Mutations in an antibody Fv modelled against an Actinotalea hydrogenase maturation protease

The target was a hydrogenase maturation protease from Actinotalea, possibly a single domain of it.

Target sequence: MRRLVIGLGCGSCGDDGVGPVVAGAVRELRLPDVHVVAVEDPAELVPLWGGAELVVVVDAIAAGGPPGSLTVVDLTARLEGAAVAGVDDGWMRGGVGRYAFGLAAAVQLGRALHRLPERLVLVGVEGSVFAAGAPLSPVVADAVRPASRAVAELVALEPASAGSALGSAYADRW

Starting Fv, with heavy (HC) and light (LC) chains each numbered sequentially: VH: DVKLQESGGGLVQPGGSLKLSCAASGFTFSSSNMSWVRQTPEKRLEWVAYITSDGSKKYYPDTVKGRFTISRDNAKNTLYLQMNSLKEDTAMYYCAREAKVLYVNYGLDVWGAGTTVTVSS VL: DIQMTQSPSSLSASLGGKVTITCKASQDIYKYLAWYQHKPGKGPRLLIHYASTLHPGIPSRFSGSGSGRDYSFSISNLEPEDIATYYCLQDDRGFTFGGGTKLEIK

Binding was never measured, and every structure and effect described here comes from computational prediction.

Round 1 tested LC G94L in CDR-L3, where the glycine only grazed target W174. The mutation was predicted to be advantageous and entered the baseline. Leucine packed against target R30, while HC W47, HC Y50 and LC F95 lost their packing on target W174. Covering the aliphatic stem of the arginine may have outweighed those losses.

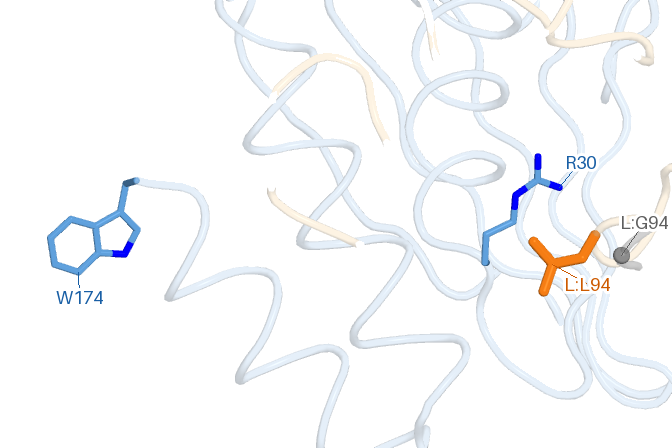
LC G94L near target R30 and W174, with the old side chain gray, the new one orange and target residues blue. Throughout, dashed lines are the polar contacts of just the one model drawn; a bond that most other predictions lack is treated as absent in the text.

Round 2 introduced HC K57Y in CDR-H2, replacing a lysine that had little contact with target L29. The calculation favored it, and it was carried forward. Tyrosine packed on target L29 and R173, and HC N105 and LC F95 gained contacts with target R27 and R30, respectively. An aromatic ring probably suited the leucine better than a flexible, charged chain.

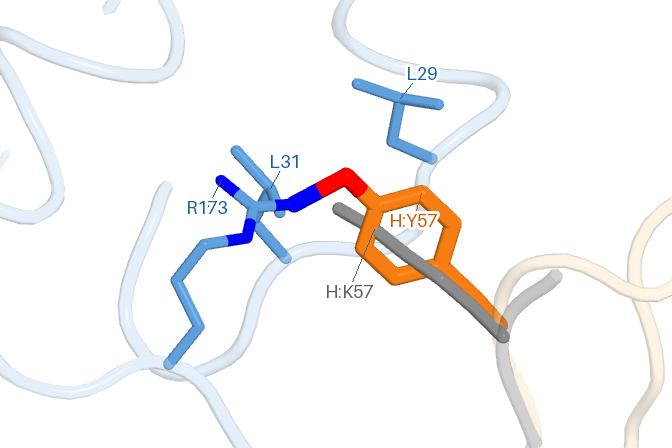
HC K57Y with target L29, L31 and R173, the old binder overlaid on the new pose.

In round 3, LC D92Y replaced a CDR-L3 aspartate that hydrogen-bonded to and packed against target H35. It was predicted to be severely damaging and was dropped. The model could not place the variant reliably, so any explanation is tentative, but the ring may have been too large for this polar contact.

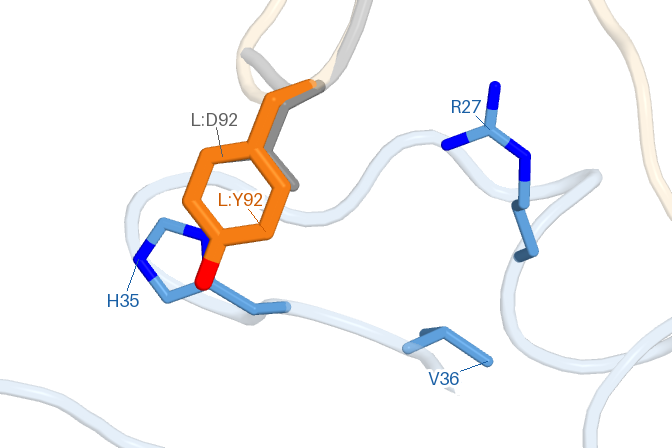
LC D92Y with target R27, H35 and V36, the variant overlaid on the earlier pose.

Round 4 made HC N33M in CDR-H1, where asparagine hydrogen-bonded to the backbone of target E28. This was disfavored by the calculation, leaving the baseline unchanged. Methionine packed on that glutamate, but the pose moved and HC K100 lost its salt bridge to it. Despite new hydrogen bonds from CDR-H2, the original polar arrangement seemed the better fit.

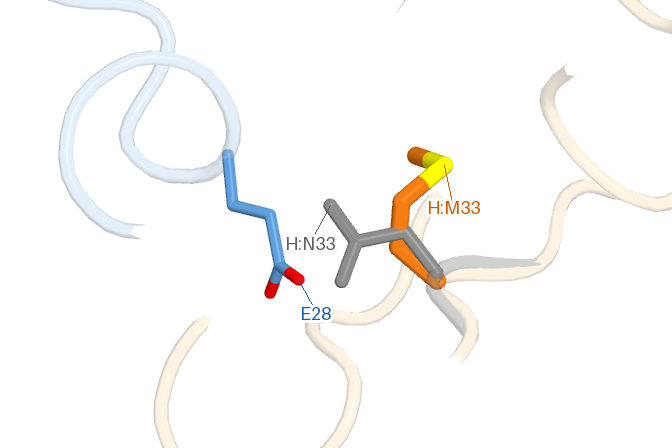
HC N33M beside target E28, the old binder overlaid on the new pose.

Round 5 tried LC D91Y. This CDR-L3 aspartate formed a salt bridge with target R27 and backbone hydrogen bonds with target R27 and R30. The mutation was predicted to destabilize the complex greatly and was discarded. No dependable pose emerged, plausibly because a neutral ring could not replace the charge pair.

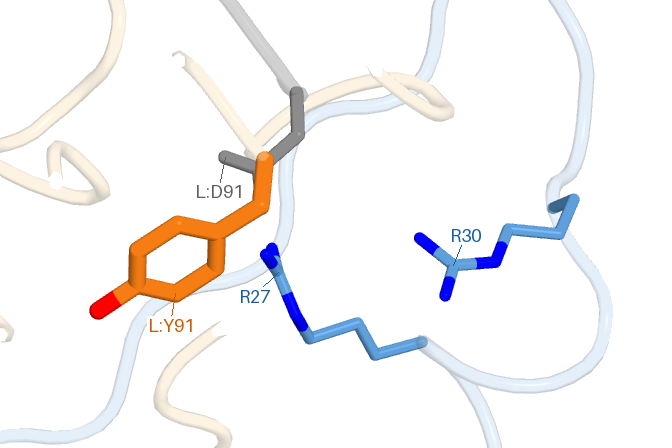
LC D91Y with target R27 and R30.

In round 6, HC N105S shortened a CDR-H3 asparagine that packed on target R27 and E28 and held the arginine through side-chain and backbone hydrogen bonds. The calculation disfavored the serine, which was not kept. It made no consistent contact, and the pose shifted, bringing HC Y103 onto target G11 and HC V104 onto target A23. Serine was probably too short to stand in for the amide.

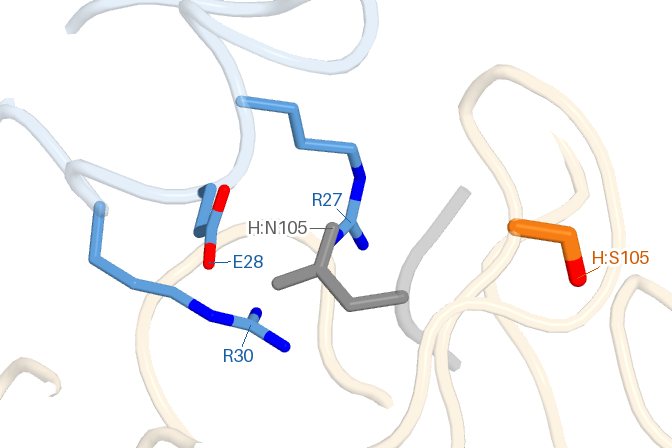
HC N105S with target R27, E28 and R30.

Round 7 tested LC Y30H in CDR-L1, where tyrosine hydrogen-bonded to target R2 and packed on target H35, V37 and L48. Histidine was predicted to be highly damaging and was rejected. It still lay against target H35 and V37 but lost R2 and L48, suggesting that the longer ring and its hydroxyl were needed to span these residues.

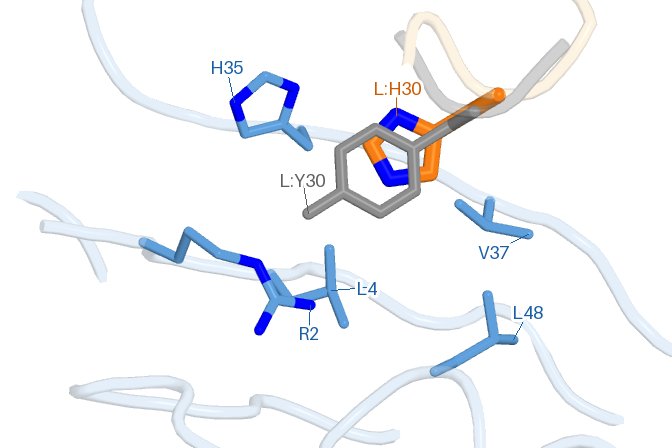
LC Y30H with target R2, L4, H35, V37 and L48.

Round 8 returned to the asparagine against target R27 and E28 with HC N105P. The calculation strongly disfavored it, so the baseline stood. Proline packed on target G24, R27 and E28 and retained the backbone hydrogen bond. Like serine, it lacked the side-chain bond to target R27, and its ring may also have strained the loop.

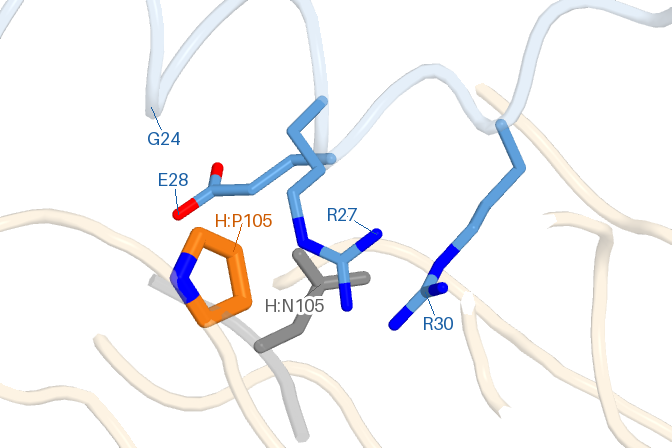
HC N105P with target G24, R27, E28 and R30.

In round 9, LC D91N swapped the aspartate paired with target R27 for an amide of similar shape. A large destabilization of the complex was predicted, and aspartate stayed. Asparagine kept a backbone hydrogen bond to target R27 but lost the salt bridge and the bond to target R30, while HC N105 and LC Y32 also lost contacts. Together with the tyrosine result, this pointed to a need for negative charge.

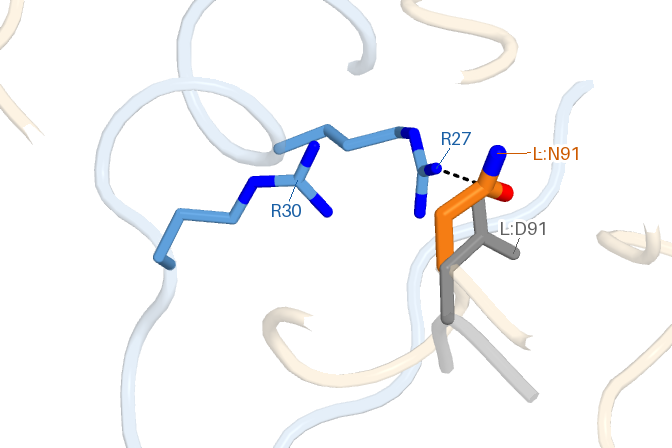
LC D91N with target R27 and R30.

Round 10 made HC Y59L in CDR-H2, where tyrosine packed on target R30 and hydrogen-bonded to the backbone of target L29 and R30. Leucine was predicted to be tolerated, with no clear gain, and was not adopted. It preserved the packing. New hydrogen bonds from HC N33, Y50 and Y57 to target E28 and L29 may have offset the missing hydroxyl and a looser hold of HC N105 on target R27.

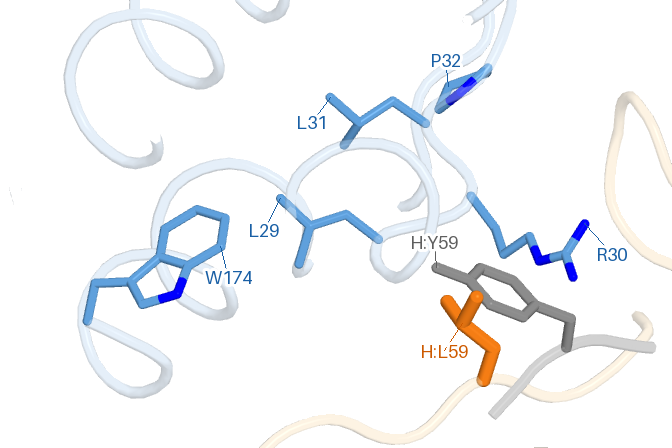
HC Y59L with target L29, R30, L31, P32 and W174.

Round 11 tried LC Y30W, enlarging the ring that reached target R2, H35, V37 and L48. This was heavily disfavored by the calculation and set aside. Tryptophan packed on target R2, L4 and H35 in a shifted pose, without the hydrogen bond or the packing on target V37 and L48. Aromatic character alone was apparently not enough.

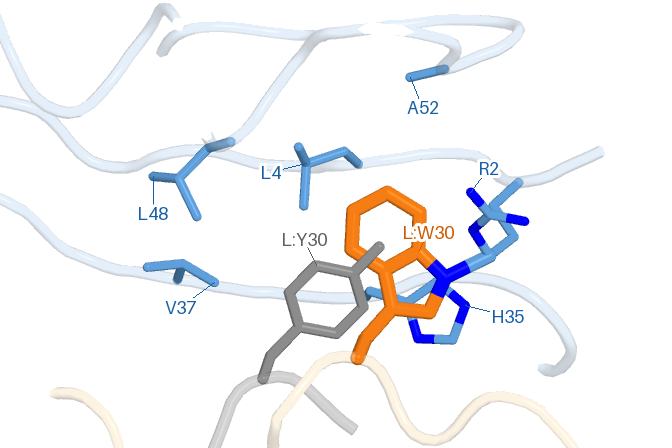
LC Y30W with target R2, L4, H35, V37, L48 and A52.

In round 12, HC Y59Q replaced the tyrosine lying against target R30 and bonded to the neighboring backbone. It was predicted to be very damaging, and the baseline was retained. Glutamine only brushed target R30 and P32, and the pose moved. Since leucine had been tolerated, nonpolar packing probably mattered more here than hydrogen bonding.

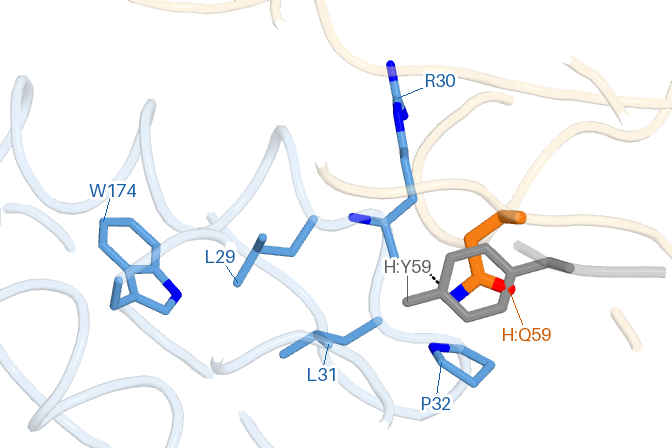
HC Y59Q with target L29, R30, L31, P32 and W174.

Round 13 tested LC Y32N in CDR-L1. The tyrosine packed on target R27 and V36 and hydrogen-bonded to the valine's backbone. The mutation was predicted to destabilize the complex and was dropped. Asparagine formed a hydrogen bond to target R27, but the pose shifted and the contacts with target V36 disappeared. A short amide likely could not bridge helix and strand as the ring had.

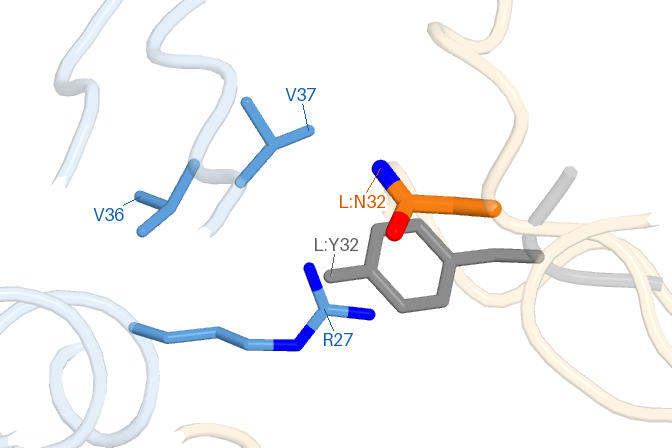
LC Y32N with target R27, V36 and V37.

Round 14 introduced HC V104F in CDR-H3, where valine had only slight contact with target R27. Phenylalanine was predicted to stabilize the complex and joined the baseline. It packed on target A23, G24 and R27 in the helix and V36, V37 and A38 in the strand. The small side chains there probably left a hollow that the ring could fill.

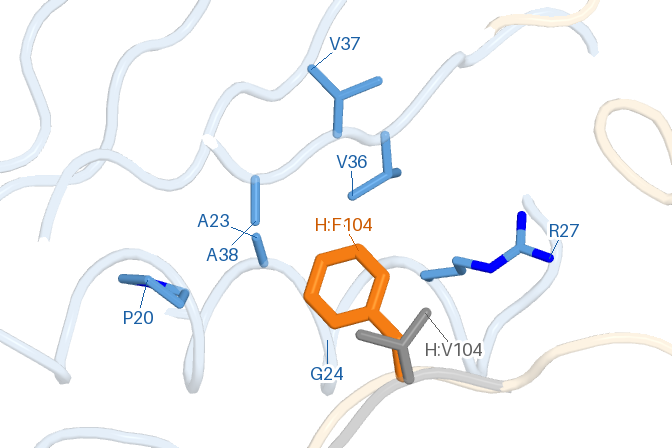
HC V104F with target P20, A23, G24, R27, V36, V37 and A38.

In round 15, LC Y30E put an acid in place of the tyrosine that bonded to target R2 and covered target H35, V37 and L48. The calculation disfavored it relative to the updated baseline, and it was not kept. Glutamate made no salt bridge with target R2 and hardly reached V37 or L48. As with histidine and tryptophan, losing the combined hydrogen bond and packing was the likely cost.

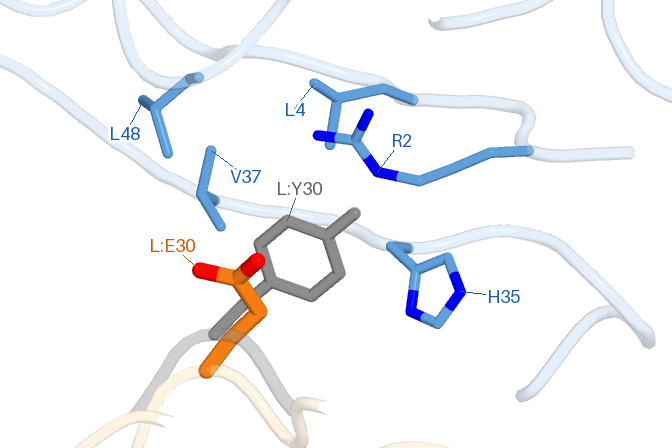
LC Y30E with target R2, L4, H35, V37 and L48.

Round 16 made HC Y106F, removing the hydroxyl from a CDR-H3 tyrosine in marginal contact with target R27. It was predicted to be tolerated but essentially neutral, so tyrosine remained. Phenylalanine was equally peripheral, suggesting that the hydroxyl contributed little.

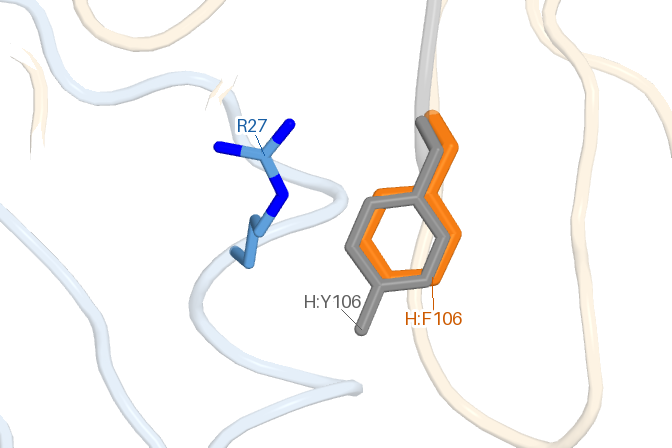
HC Y106F near target R27.

The best design combined LC G94L + HC K57Y + HC V104F. The calculation favored it by a wide margin over the starting Fv and placed its interface with confidence.

Final sequence: VH: DVKLQESGGGLVQPGGSLKLSCAASGFTFSSSNMSWVRQTPEKRLEWVAYITSDGSYKYYPDTVKGRFTISRDNAKNTLYLQMNSLKEDTAMYYCAREAKVLYFNYGLDVWGAGTTVTVSS VL: DIQMTQSPSSLSASLGGKVTITCKASQDIYKYLAWYQHKPGKGPRLLIHYASTLHPGIPSRFSGSGSGRDYSFSISNLEPEDIATYYCLQDDRLFTFGGGTKLEIK

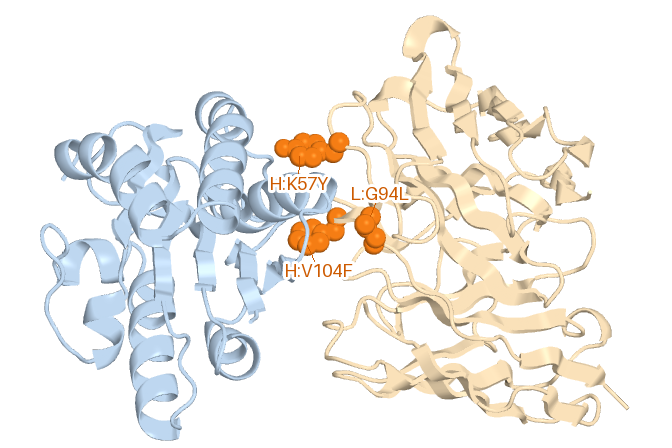
The whole final complex, with the target pale blue, the binder pale orange and side chains that differ from the start as orange spheres.

The predictions favored a binder centered on target R27, E28 and R30 and the nearby strand from H35 to A38. Target R27 was best served by an acid at LC 91, asparagine at HC 105 and tyrosine at LC 32. Target E28 had polar partners in HC N33 and K100. Target R30 paired with HC E98, an untested position, and was covered by nonpolar surface from LC L94 and from tyrosine or leucine at HC 59. Along the strand, the calculation preferred aspartate at LC 92 and tyrosine at LC 30.

The predicted gains all came from placing leucine or an aromatic ring where the old residue made little contact: LC 94 against target R30, HC 57 against target L29, and HC 104 between the target's helix and strand. Packing on target W174 appeared dispensable. The predictions argued against neutralizing LC D91, trading established polar contacts at LC 92, HC 33 or HC 105 for the side chains tried, putting glutamine at HC 59, or replacing the tyrosines at LC 30 and LC 32.